# Tuning a minibinder against a phage VRR-NUC domain

The target is a VRR-NUC domain-containing protein from an unclassified Caudoviricetes phage.

Target sequence: MRAFKVLLYLPLEATIMLERDVVKSIMNMLKKEYPGFWFKTHGGPFQIAGLPDILGCHKGKFIGIEVKLPGKEKNLTQKQKDIINKINLAGGIAFMATSAEYTRRRLHEKFRKTPTIPRRTRRSV

Starting binder, 63 residues: MREPFVAKTPAEREFGRAIDRLYHLLVEDPDASPEAIRRAGERVARLMEENGFTDDDFEPAAQ

Predicted starting complex, target first:
């Protein structure tokens, strides 16, 4: 029987991580765990100022992810908030993320969400 | 309108137009309706899926 080995990385790099490192971490997770097309709006073949840092799709949903460093969430601009809101109101999925783990949790909720309140007030046909 | 990348094929040109439309609605149109944005986003997603694009399919726009 193999025990699950928790590989504890408390690397010094986690305290000096650059935003591009967070973007790379999220992109690696998405390509592995959420099949679809994912691209960066900066630093890659696409140059689309003003859109969320990561765009893509999964299971027919358009997805936009704005990336900030942990502890730098206040750097999210009003324009970025407005774009996130527009995507969500349109039935897409958009949010600000500071890590791949946060992104994984948010997408897991969006794609496996189960209501906790039974549907008892719906009119019968 | 913006040129997000250099399109080399008709499919890439169509994808570029879909991205440009979505950009316009999200960034440039303060009154864009949720329905228009939904359609534009769904078109981008459909083109991604139908064409199987990868990063290697595109060149960056000229600076």

The site spans the target's strands around Phe37, Phe39 and Phe62, its loop from Pro45 to Pro52, and its helix carrying Ile83 to Ala90. All structures here are computer models, and every outcome is predicted from them rather than measured. Mutations always refer to the binder.

## The flanking loops and the second helix

Step 1 makes Phe5Trp, Leu25Asp, Ile37Ala and Glu59Ala. Phe5 lies against target Phe46, Leu25 hydrogen-bonds through its backbone to target Lys86, Ile37 meets target Lys86 and Ala90, and Glu59 grazes target Pro45. Predicted binding deteriorates sharply. No reliable placement emerges, perhaps because two hydrophobic helix residues are lost together.

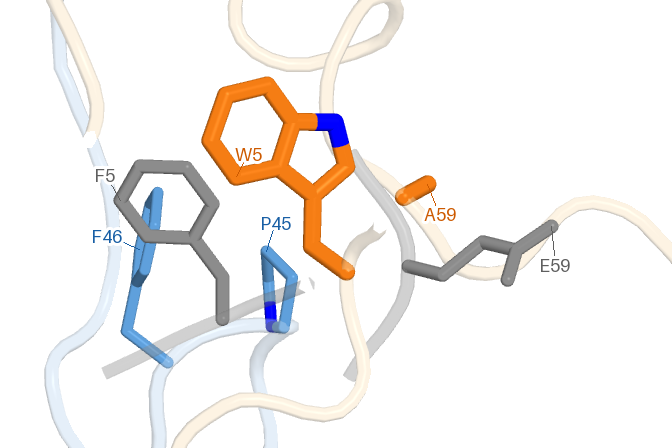
Phe5Trp and Glu59Ala near target Pro45 and Phe46, with old side chains gray, new ones orange and target residues blue. These views use one predicted model apiece and draw its polar contacts as dashes; the discussion ignores those that don't recur across predictions.

Step 2 tries Pro4Glu, Asp29Glu, Phe53Ile and Thr54Leu. Pro4 skims the target loop, Asp29 hydrogen-bonds to target Lys86, and Phe53 rests on target Phe37, which Thr54 only brushes. The model expects binding to fall. The binder shifts, and Leu54 reaches target Phe37 and Phe39, but Ile53 loses its contact, possibly a poor exchange for aromatic packing.

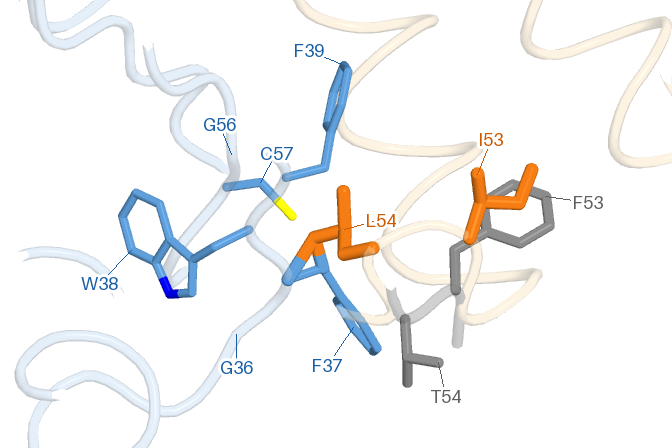
Thr54Leu and Phe53Ile near target Phe37 and Phe39, with the old binder superimposed on the new pose.

Step 3 combines Pro4Phe, Arg38Tyr and Pro60Leu. Pro4 skims the target loop, Arg38 meets target Ala90, and Pro60 sits on target Pro45. The modelled complex weakens greatly. Phe4 and Leu60 both reach target Phe39 in a shifted pose, while binder Met48 loses it, suggesting that they displace existing packing.

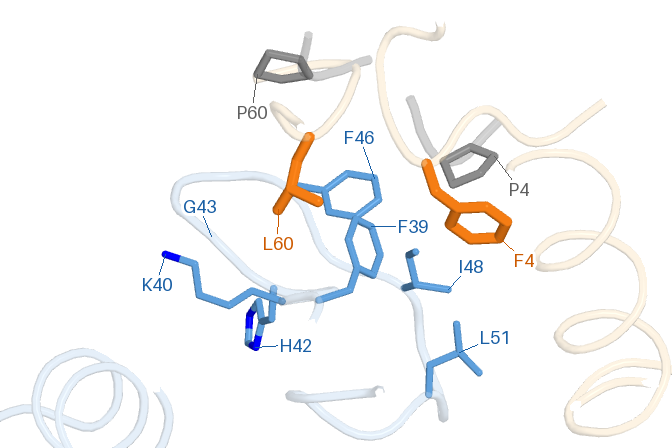
Pro4Phe and Pro60Leu near target Phe39, Phe46 and Ile48.

Step 4 pairs Pro4Phe with Gly41Ser, Ala45Met and Phe58Val. Pro4 is again only lightly engaged, Gly41 grazes target Phe62, Ala45 meets target Cys57, and Phe58 meets target Phe46. With these installed, the design is predicted to be a superior binder, and it becomes the current lead. Met45 stretches across target Cys57, Gly60, Lys61 and Phe62, and Ser41 settles against Phe62. Phe4 gains a backbone hydrogen bond to target Gln47 and contact with Ile48. Filling space beside the target's strands plausibly helps, though no mutation is isolated.

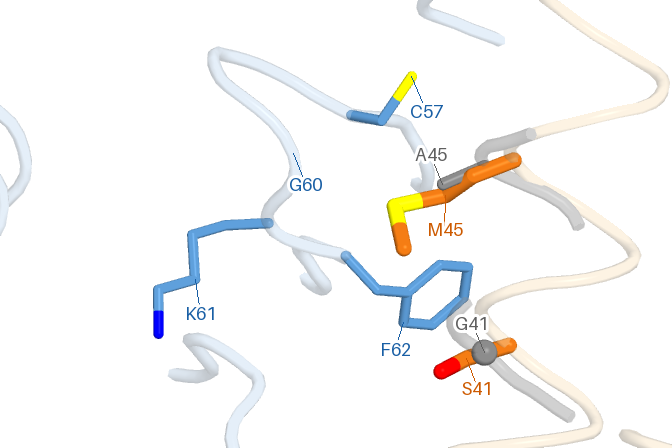
Ala45Met and Gly41Ser beside target Cys57, Gly60, Lys61 and Phe62.

## The first helix and its surroundings

Step 5 makes Phe4Asn, Leu26Met and Pro60Ser. Phe4 holds target Gln47 and Ile48, Leu26 nestles among target Leu51, Ile83, Lys86 and Ile87, and Pro60 meets target Pro45. The combination strongly disfavors predicted binding. The model cannot settle on a pose, perhaps because both binder loops trade nonpolar contacts for polar groups.

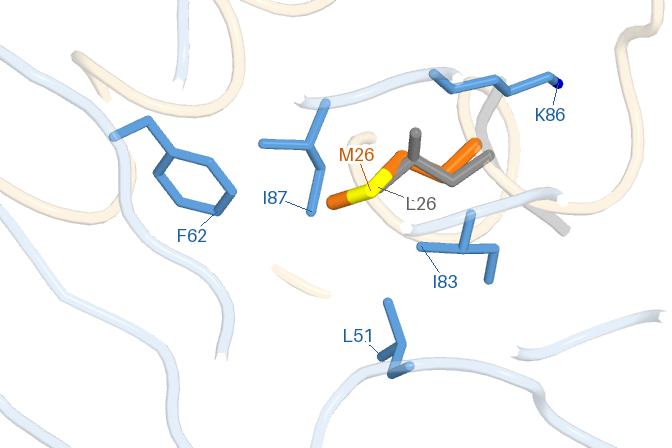
Leu26Met among target Leu51, Ile83, Lys86 and Ile87.

Step 6 tries Ile19Leu and Tyr23His. Ile19 brushes target Phe39 and Ile48, while Tyr23 covers target Ile48 and Leu51. The variant behaves as the current lead's equal in the model and is not kept. Leu19 reaches target Phe46 and Ile48, and His23 hydrogen-bonds to the target's Ala49 backbone. Binder Leu26 loses target Ile83, which may offset these gains.

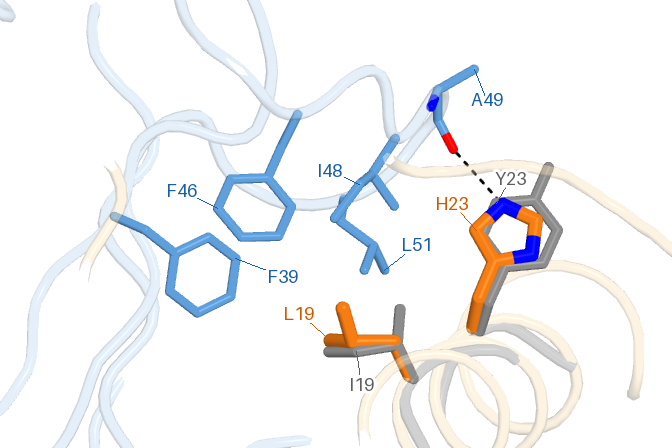
Tyr23His and Ile19Leu near target Phe46, Ile48, Ala49 and Leu51.

Step 7 joins Tyr23His, at the same target loop, to Asp20Ser, where the aspartate has no lasting contact. Predicted binding remains comparable, so the current lead stands. The Ala49 bond recurs, but binder Val58 leaves target Pro45 and Phe46, possibly cancelling any benefit.

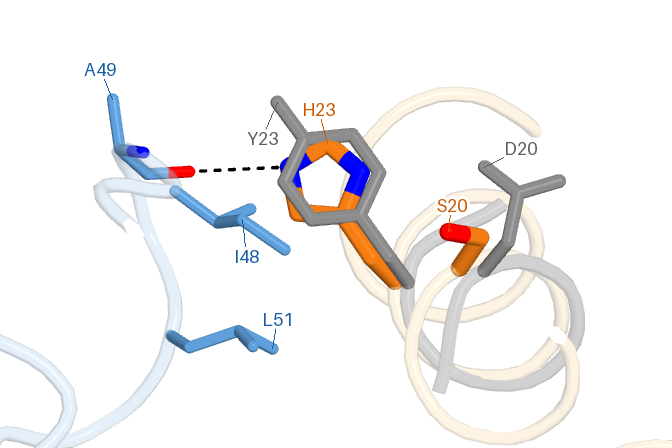
Tyr23His and Asp20Ser near target Ile48, Ala49 and Leu51.

Step 8 repeats Ile19Leu and Tyr23His and adds Ala62Pro, at a tail position clear of the target. The model expects binding to hold, and nothing is carried forward. The contacts mirror step 6, so the proline appears inconsequential.

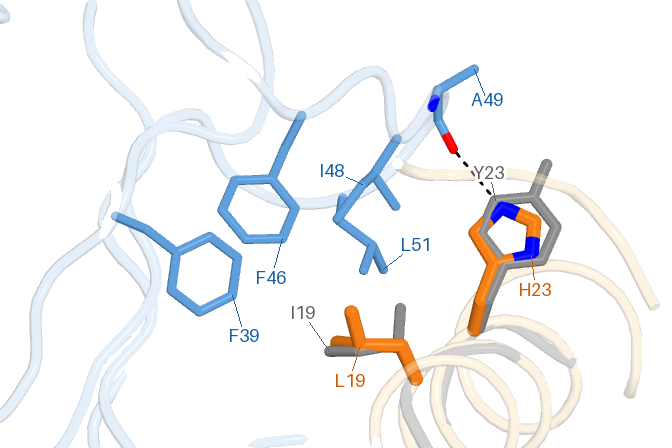
Tyr23His and Ile19Leu beside target Phe39, Phe46, Ile48 and Ala49.

Step 9 makes Phe4Tyr, Leu26Ile and Ile37Arg. Phe4 meets target Ile48, while Leu26 and Ile37 both lean on the target helix at Lys86. The modelled complex weakens drastically, with no dependable pose. Arginine beside that lysine may be repelled, and β-branched isoleucine may fit position 26 poorly.

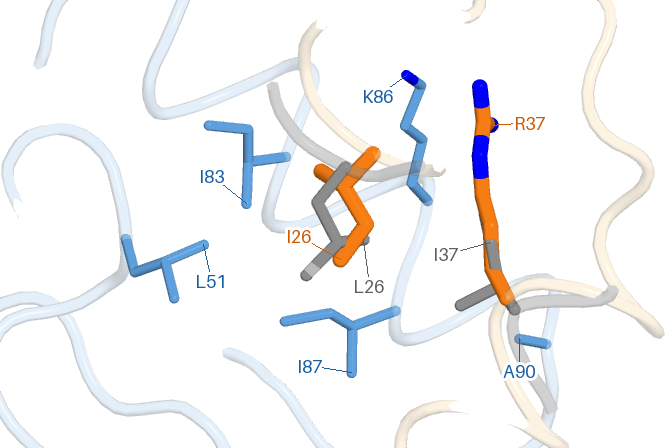
Leu26Ile and Ile37Arg near target Ile83, Lys86 and Ala90, with the variant overlaid on the earlier pose.

Step 10 tries Leu26Pro and Pro60Leu, altering the contacts with the target helix and target Pro45, respectively. The result is predicted to be a far inferior binder. No convincing complex forms, and proline probably distorts the first helix where its backbone meets target Lys86.

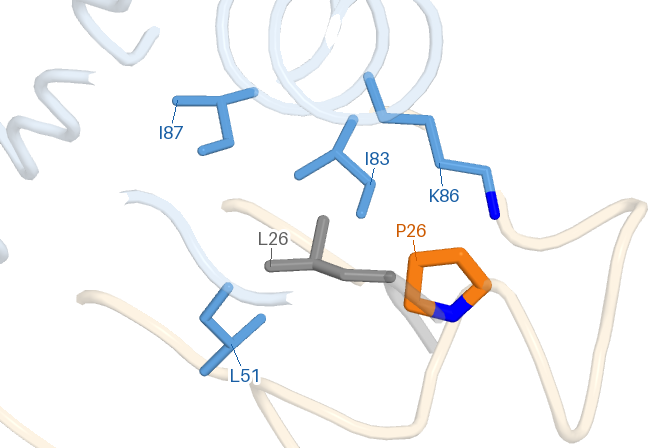
Leu26Pro near target Leu51, Ile83, Lys86 and Ile87, with the variant overlaid on the earlier pose.

## Around the target loop

Step 11 combines Phe5Arg, Phe15Met, Leu25Met and Val58Thr. Phe5, Phe15 and Val58 all touch target Phe46, and Leu25 hydrogen-bonds to target Lys86. These mutations disfavor predicted binding. The methionines keep their contacts, but the binder moves, and Arg5, Thr58 and Phe4 disengage. Polar side chains seem ill suited to surrounding target Phe46.

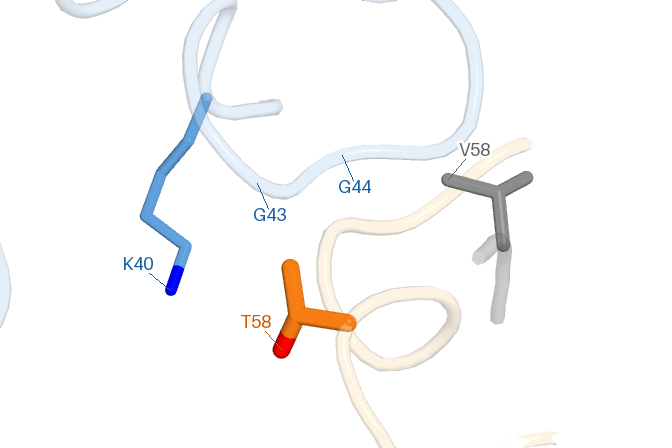
Val58Thr near target Lys40, Gly43 and Gly44, with the old binder superimposed on the new pose.

Step 12 makes Pro30Asp, Ile37Met, Phe53Met and Thr54Phe. Ile37 rests on target Lys86 and Ala90, while Pro30, Phe53 and Thr54 graze target Lys86, Phe37 and Phe46, respectively. The variant behaves as a badly compromised binder in the model. Met37 hardly engages, Met53 and Phe54 find no partner, and binder Asp55 loses target Phe39 and Pro45. Loosening both sides of the interface may explain the drop.

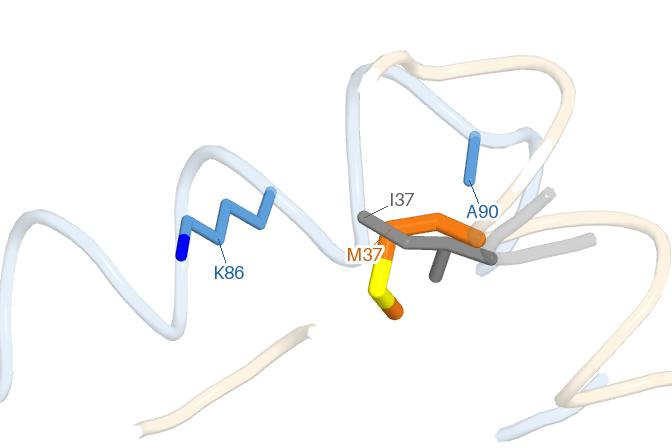
Ile37Met beside target Lys86 and Ala90.

Step 13 tries Tyr23His, Asp57Thr and Ala61Leu. Tyr23 covers target Ile48 and Leu51, Asp57 has no regular partner, and Ala61 brushes target Pro45. Predicted binding improves, making this the current lead. His23 again bonds to target Ala49, while binder Val44 and Glu49 gain target Phe62 and Cys57. Earlier His23 variants were neutral, and Thr57 and Leu61 add no direct contact, so the source of the gain is unclear.

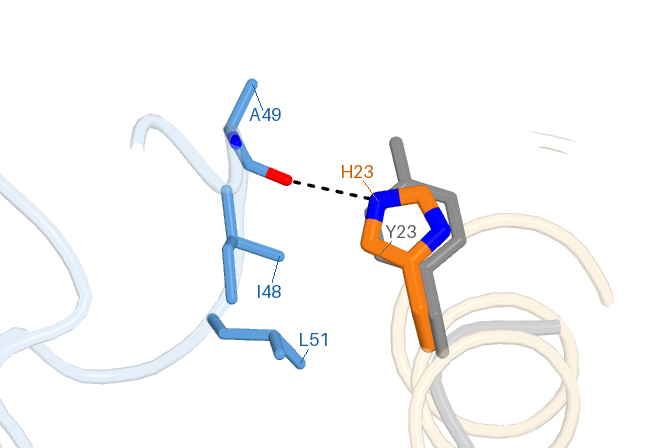
Tyr23His beside target Ile48, Ala49 and Leu51.

## Along the target's strands and helix

Step 14 makes Arg2Glu, Phe4Tyr and Ser41Lys. Arg2 is clear of the target, Phe4 meets target Ile48, and Ser41 sits against target Phe62. The model expects binding to fall steeply. It finds no trustworthy pose, perhaps because a long, charged lysine crowds the snug space at Phe62.

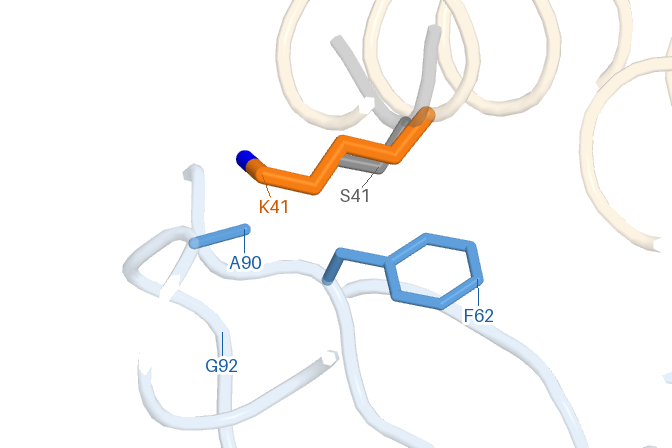
Ser41Lys near target Phe62, Ala90 and Gly92.

Step 15 combines Phe5Leu, Met45Gln, Phe53Tyr and Leu61Ala. Phe5 meets target Phe46, Met45 spans target Cys57 to Phe62, and Phe53 and Leu61 skim target Phe37 and Pro45. The modelled complex weakens. Gln45 hydrogen-bonds to the target's Gly60 backbone but gives up Lys61 and Phe62. Leu5 disengages, and binder Asp56 loses its salt bridge to target Lys31. The new bond apparently cannot repay these losses.

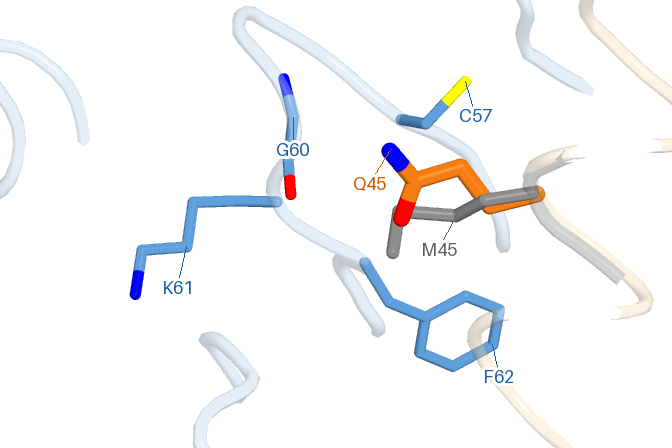
Met45Gln beside target Cys57, Gly60, Lys61 and Phe62.

Step 16 tries Leu26Ile, Met45Phe and Met48Ile. Leu26 lies against the target helix, Met45 spans the strand patch at target Cys57, and Met48 covers target Phe37 and Phe39. The design is predicted to be a much poorer binder. Ile26 no longer reaches target Ile87, Phe45 misses target Gly60, and Ile48 of the binder loses target Phe39. All remain hydrophobic, so shape is the likely problem.

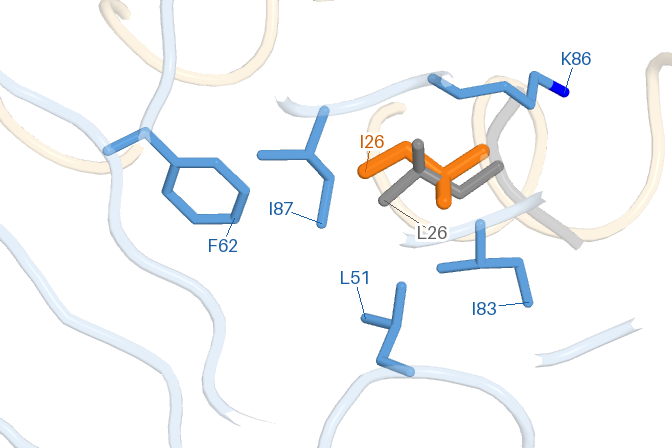
Leu26Ile among target Leu51, Ile83, Lys86 and Ile87.

Step 17 makes Val44Leu and Asp55Tyr. Val44 meets target Phe62, while Asp55 lies among target Phe39, Lys40, Pro45 and Phe46 and hydrogen-bonds to the Lys40 backbone. The pair disfavors predicted binding. Leu44 keeps its contact, but Tyr55 merely brushes target Trp38, and the salt bridge from binder Asp56 disappears. The small aspartate probably anchors this binder loop.

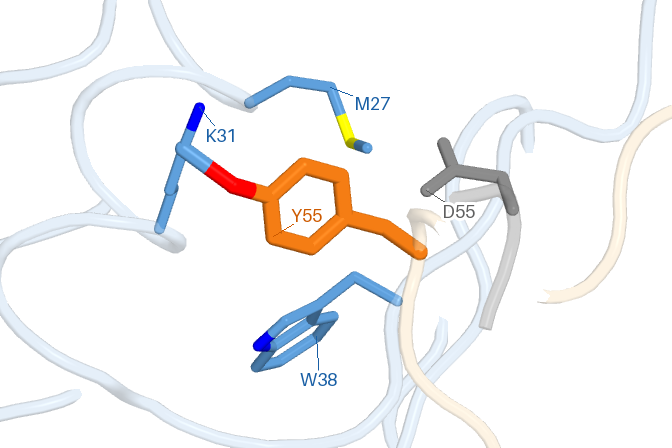
Asp55Tyr near target Met27, Lys31 and Trp38, with the old binder superimposed on the new pose.

Step 18 pairs Ile19Leu with Leu26Phe. Ile19 grazes target Phe39 and Ile48, and Leu26 sits among target Leu51, Ile83, Lys86 and Ile87. The variant behaves as an improved binder in the model and becomes the current lead. Phe26 keeps those partners and adds target Pro52, while binder Met48 gains target Trp38 and Leu55. Leu19 makes only glancing contact, so the ring filling a hydrophobic pocket is the likelier cause, though it is never tested alone.

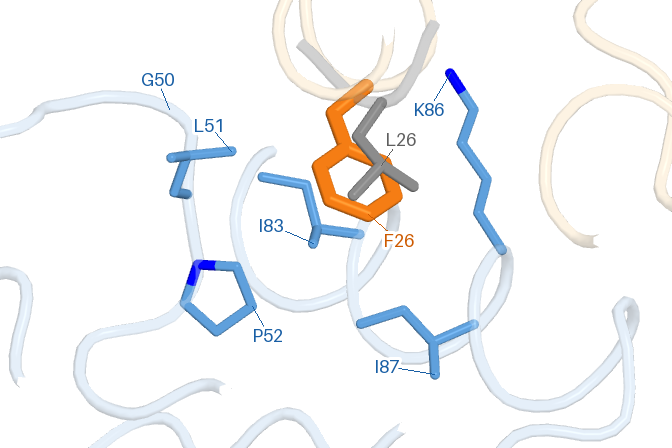
Leu26Phe among target Leu51, Pro52, Ile83, Lys86 and Ile87.

## The whole interface

The best design comes from step 18 and is predicted to bind far better than the start, with a confidently modelled interface. It carries Pro4Phe, Ile19Leu, Tyr23His, Leu26Phe, Gly41Ser, Ala45Met, Asp57Thr, Phe58Val and Ala61Leu.

Final sequence: MREFFVAKTPAEREFGRALDRLHHLFVEDPDASPEAIRRASERVMRLMEENGFTDDTVEPLAQ

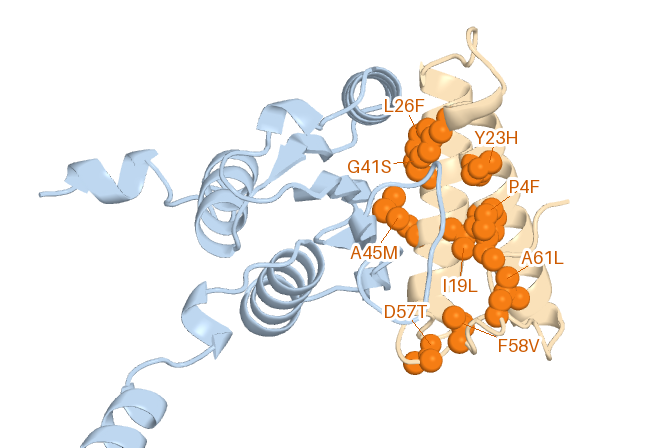
The final complex, with the target pale blue, the binder pale orange and mutated side chains as orange spheres.

The predictions favor well-fitted hydrophobic side chains: phenylalanine at binder position 26 between target Leu51 and Ile87, isoleucine at 37 against the target helix, and flexible methionines at 45 and 48 across the strands. They also favor a small residue at 41 beside target Phe62, and nonpolar residues at 4, 58 and 60 along the target loop.

Polar contacts complete the modelled interface. Binder His23 and Asp55 bond to the target backbone at Ala49 and Lys40, Asp56 pairs with target Lys31, and the end of the first helix offers its backbone to target Lys86.

The predictions argue against proline or isoleucine at binder position 26, positive charge at 37 or 41, bulk at 55, and polar replacements around target Phe46. These mutations all arrive with others, so each warning remains an inference.